The target is a SpoIIAA-like protein from Phyllobacteriaceae. Its binding site is a mostly helical surface with an adjoining loop, and the binder is a helical miniprotein of 80 residues.

Target sequence: MGMADFIPAVRRIETDRPTCYAFELTGRITAADIENLYGLLEGAYELHDKIDLLIRIVDYDHAEWLDVSRKTRIDGRLHALEHVRRCAAVGEPNWTLYAKARLMTVATVDIRHFSAGEESQAWKWLNAHPVDDA

Starting binder sequence: SNISPELLEKFKKAIEEAKKVADDFEAKHGTNVHVRLLKIMHQRSATVLNNPELLSEFTEAEIKSAIEDLKELAKYVLAQ

All structures and effects on binding are computed predictions, presumably reasonable but not measured. Each mutant is compared with the parent sequence, the best design up to that point, and all mutations are in the binder.

## Mutant 1: L54V

L54V, in helix 3, leaves predicted binding about the same. The leucine rests against target W95, whereas the shorter valine only grazes target A99, so the tryptophan contact appears dispensable. The parent sequence is retained.

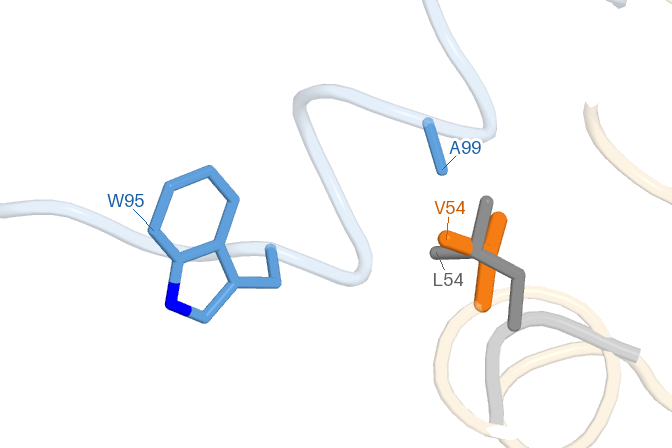
L54V near target W95 and A99, with the old side chain gray, the new one orange and target residues blue. Dashes in these pictures mark polar contacts in a single prediction; the text goes by what most predictions agree on, which may be fewer bonds.

## Mutant 2: M41E and F58E

Combining M41E in helix 2 with F58E in a loop gives a predicted loss. E41 forms a salt bridge with target R77, but binder D69 loses its own bridge to that arginine. E58 pairs with target R102, giving up the phenylalanine's packing against target A99, K100 and L103. Either exchange could be responsible, and neither mutation is kept.

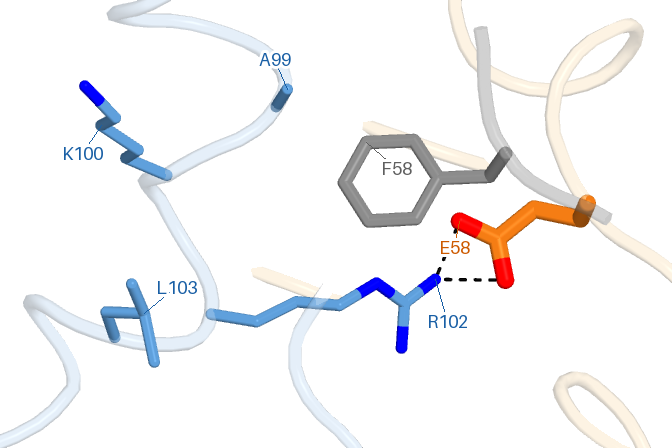
F58E with target A99, K100, R102 and L103.

## Mutant 3: S65D and Y76R

S65D and Y76R, both in helix 4, produce a predicted gain. The serine's hydrogen bonds to target R70 and R73 become salt bridges, and the aspartate also lies against target L66. Binder R76 preserves the contact with target I74 and adds a salt bridge to target D75. Both mutations complement nearby charges, although their contributions cannot be separated here. This mutant becomes the parent sequence.

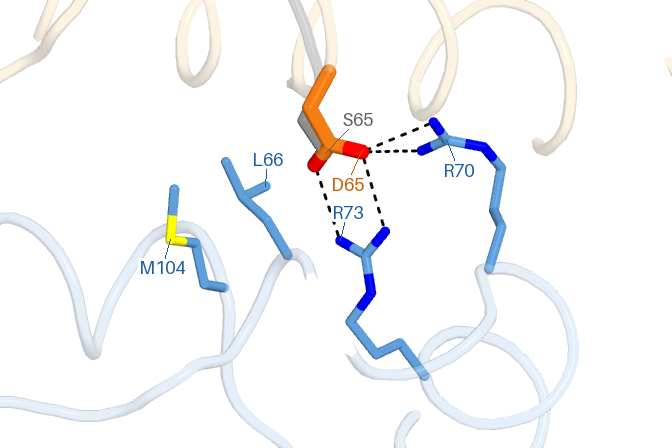
S65D with target L66, R70, R73 and M104.

## Mutant 4: M41V

Predicted binding is essentially unchanged by M41V in helix 2. In the new parent sequence the methionine leans on target L103, while valine only brushes that residue and target R77. A long side chain seems unnecessary here, but M41 stays.

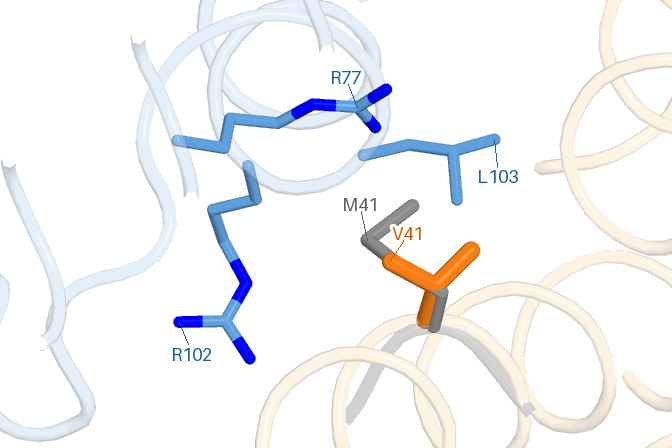
M41V with target R77, R102 and L103.

## Mutant 5: D23E

D23E, in helix 1, is neutral in the prediction. Neither side chain makes a lasting contact with the target, and the charge is conserved. The mutation is not carried forward.

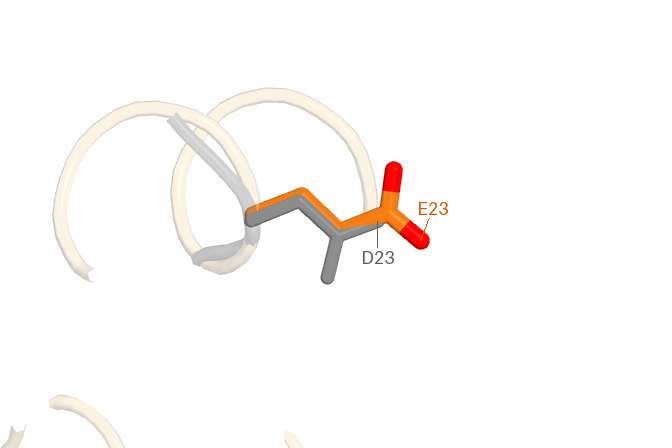
D23E, with no target residue near enough to be drawn.

## Mutant 6: D65Y

D65Y, in helix 4, causes a large predicted loss. Tyrosine lies against target L66 and R73 and hydrogen-bonds to the L66 backbone, but the salt bridges from this position to target R70 and R73 disappear. A bulky neutral ring appears to be a poor substitute for a compact carboxylate beside these arginines. D65 is retained.

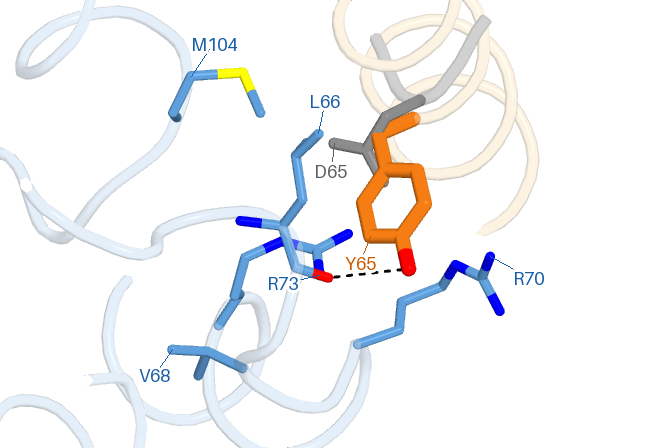
D65Y with target L66, V68, R70, R73 and M104.

## Mutant 7: E68A

E68A, in helix 4, makes no appreciable difference to predicted binding. Glutamate and alanine both merely skim target R70, suggesting that an acid contributes little when it is near an arginine without pairing with it. The parent sequence stands.

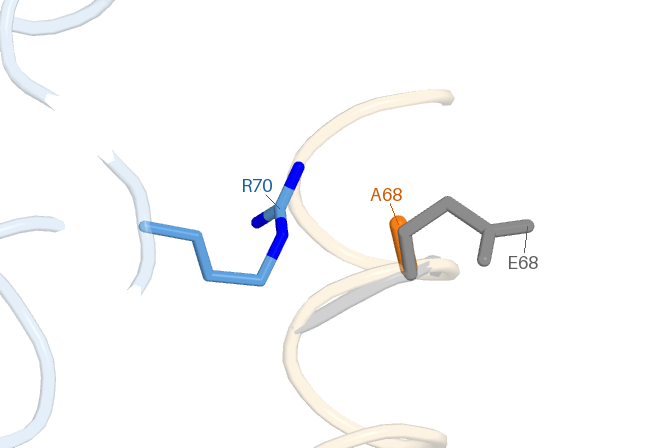
E68A beside target R70.

## Mutant 8: D65E and E68N

A predicted loss follows from D65E and E68N in helix 4. E65 still forms salt bridges with target R70 and R73 but lacks the backbone hydrogen bond to R70, against which binder N68 now settles. Packing also thins elsewhere, including between binder F58 and target A99. Since binder position 68 tolerates alanine, the extra length of E65 is the likelier cause, though this is not tested alone. Both mutations are dropped.

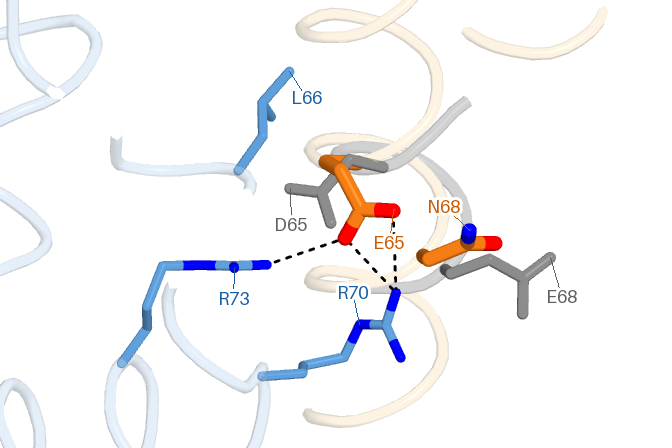
D65E and E68N with target L66, R70 and R73.

## Mutant 9: R36K and R44Q

With R36K and R44Q in helix 2, predicted binding holds level. K36 has less contact with target L81 than the arginine does. Q44 removes a positive charge beside target R102 and rests against R102 and L103, but gives up a hydrogen bond to the R102 backbone. Reduced repulsion may offset the lost contacts. Neither mutation is adopted.

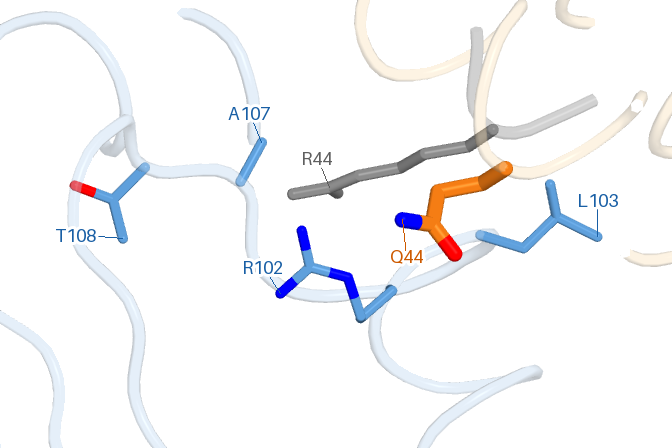
R44Q with target R102, L103, A107 and T108.

## Mutant 10: L37M and D69N

L37M in helix 2 and D69N in helix 4 together bring a large predicted loss. Methionine maintains the leucine's contacts with target R77 and L78 and reaches L81, although binder H34 loses contact with L78. Asparagine replaces the salt bridges to target R70 and R77 with a hydrogen bond to R70. The missing charge is a plausible cause, but an effect of M37 cannot be excluded. The parent sequence is kept.

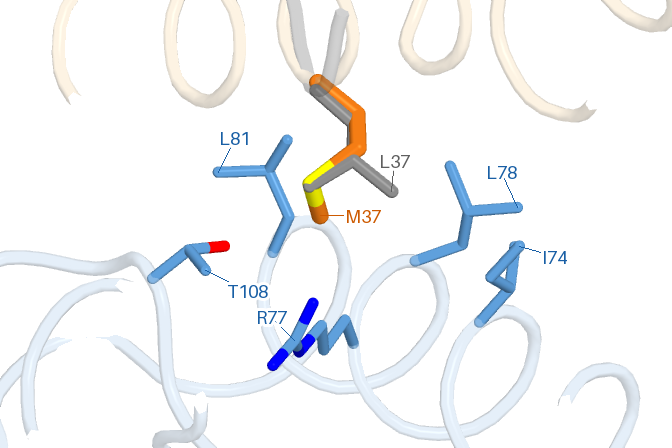
L37M with target I74, R77, L78, L81 and T108.

## Mutant 11: R44D

R44D, in helix 2, yields a predicted gain. The arginine sits close to the like charge of target R102, whereas aspartate forms a salt bridge with target K100 and a hydrogen bond with target T105. The binder shifts on the target, and R102 now meets binder E57 through a backbone hydrogen bond, F58 through packing and E62 through a salt bridge. Better charge matching apparently outweighs the packing lost, including that of binder I40 with target V109 and binder L54 with target W95. This mutant becomes the parent sequence.

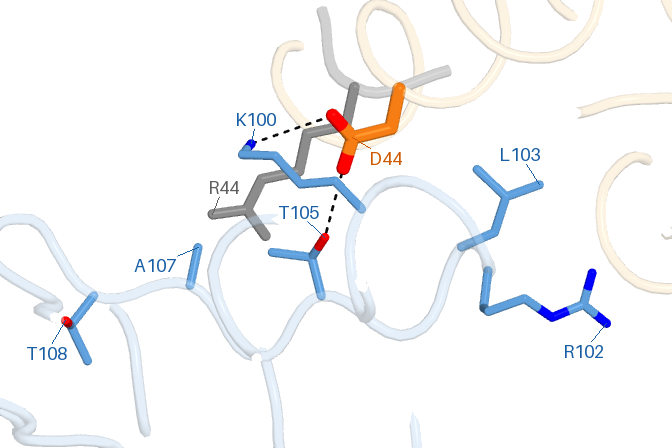
R44D with target K100, R102, L103 and T105.

## Mutant 12: D44A and S45A

The helix 2 pair D44A and S45A results in a predicted loss. A44 touches target M104 but cannot reproduce the polar bonds to target K100 and T105, and binder V48 parts from target L103. Binder S45 has only a marginal contact with L103 to lose, so removal of the aspartate is the more probable cause. Neither mutation is kept.

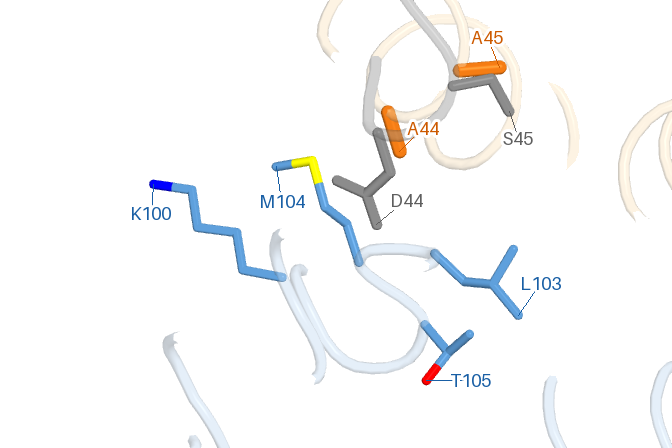
D44A and S45A with target K100, L103, M104 and T105.

## Mutant 13: H34Q and I40A

H34Q and I40A, in helix 2, give neither a predicted gain nor a loss. Glutamine takes over the histidine's contact with target L78. Alanine meets target A107 in place of the isoleucine's partners, L81 and T105, while binder D44 picks up packing against T105. These replacements may compensate for the smaller side chain. The parent sequence is unchanged.

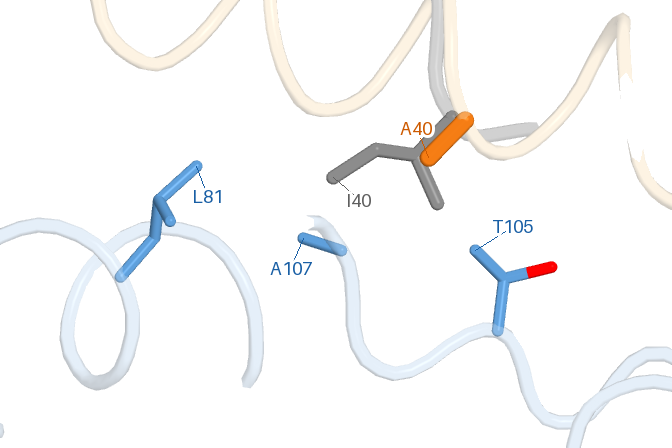
I40A with target L81, T105 and A107.

## Mutant 14: D69K

The charge reversal D69K, in helix 4, leads to a large predicted loss. The salt bridges to target R70 and R77 are gone, and the lysine places a positive charge near target R73. It gains packing and a hydrogen bond to the backbone of target L103, while binder D44 leaves target K100 for R77. Taken with the mutant containing D69N, this suggests that the arginine cluster needs an acid opposite it. D69 is retained.

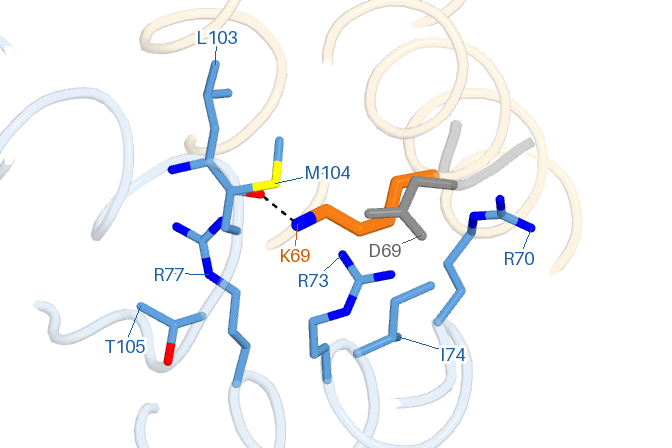
D69K with target R70, R73, I74, R77 and L103.

## Mutant 15: A46G and T47I

For A46G and T47I in helix 2, the prediction is a loss. Neither position has a persistent target contact before or after, so direct contacts do not explain it. Glycine may loosen the helix, which would fit the movement of nearby binder D44 from target K100 to R102, but the mutations are not separated. Both are discarded.

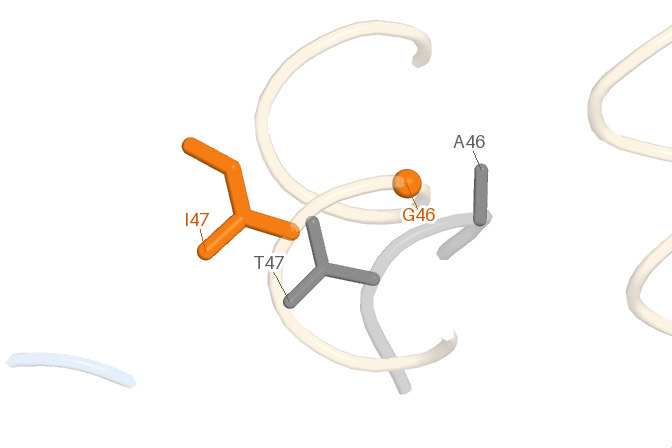
A46G and T47I, with no target residue near enough to be drawn.

## Mutant 16: D44Q

D44Q, in helix 2, registers a predicted loss. Glutamine lies against target R102 without the aspartate's bonds to target K100 and T105, and binder E57 and F58 lose their hold on R102. The benefit of D44 therefore seems to come from supplying an acid, beyond simply removing the original arginine. D44 stays.

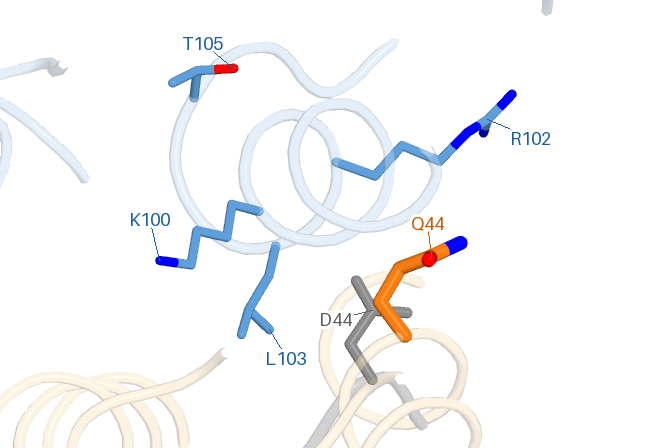
D44Q with target K100, R102, L103 and T105.

## Mutant 17: L73I

L73I, in helix 4, has little effect on predicted binding. Leucine is only in glancing contact with target I74 and L78, and isoleucine sits more closely against L78 to no evident benefit. The mutation is not adopted.

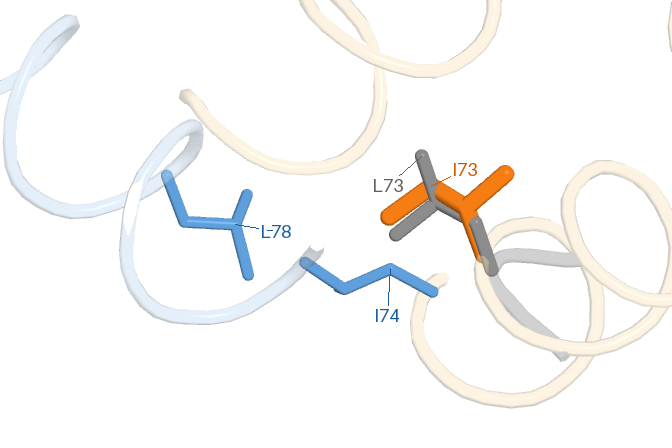
L73I with target I74 and L78.

## Mutant 18: R76H

Predicted binding remains comparable with R76H in helix 4. Histidine loses the salt bridge to target D75 and only brushes target I74 and L78, while binder L73 closes against I74. That bridge appears dispensable, which points indirectly to S65D as the main source of the predicted gain in mutant 3. The parent sequence keeps R76.

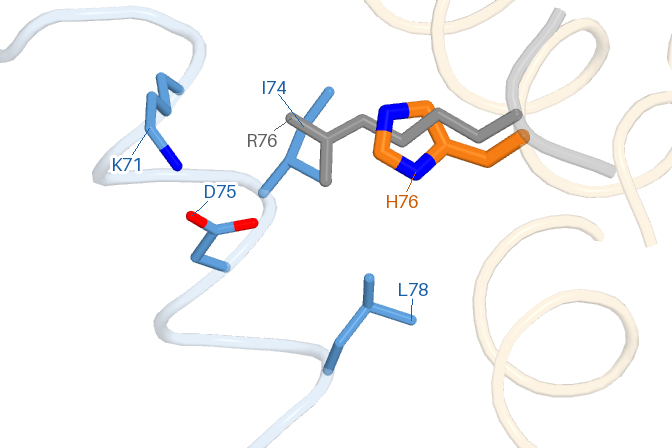
R76H with target K71, I74, D75 and L78.

## The resulting design

The best design carries R44D, S65D and Y76R. It shows a large predicted gain over the starting binder, and its interface is modelled with confidence.

Final binder sequence: SNISPELLEKFKKAIEEAKKVADDFEAKHGTNVHVRLLKIMHQDSATVLNNPELLSEFTEAEIKDAIEDLKELAKRVLAQ

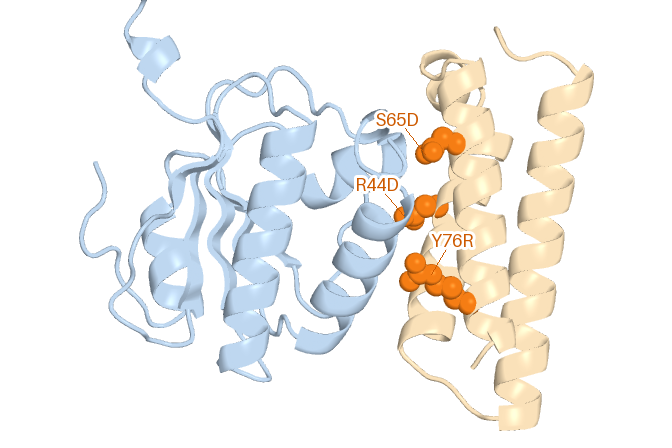
The final complex, with the target pale blue, the binder pale orange and side chains that differ from the start as orange spheres.

The predictions favor a binder that places short acidic side chains directly against the target's basic residues. In helix 4, binder D65 pairs with target R70 and R73, and binder D69 with target R70 and R77. In helix 2, binder D44 engages target K100 and T105, in an arrangement that lets binder E62 pair with target R102.

Nonpolar packing flanks these charges, with binder V33 and L37 at the target patch around L78 and L81, and binder V48 and F58 against target L103. Hydrophobic side chains are the prudent choice there, although L37 and F58 are changed only in double mutants and the valines are untested. Binder positions 23, 34, 36, 40, 54, 68, 73 and 76 each tolerate a substitution, and position 41 accepts valine.

The predictions disfavor neutral or positive residues in place of the aspartates at binder positions 44 and 69, and an aromatic ring at 65. Less certainly, they disfavor a longer acid at 65, glycine within helix 2, and new salt bridges made at the cost of existing packing or charge pairs.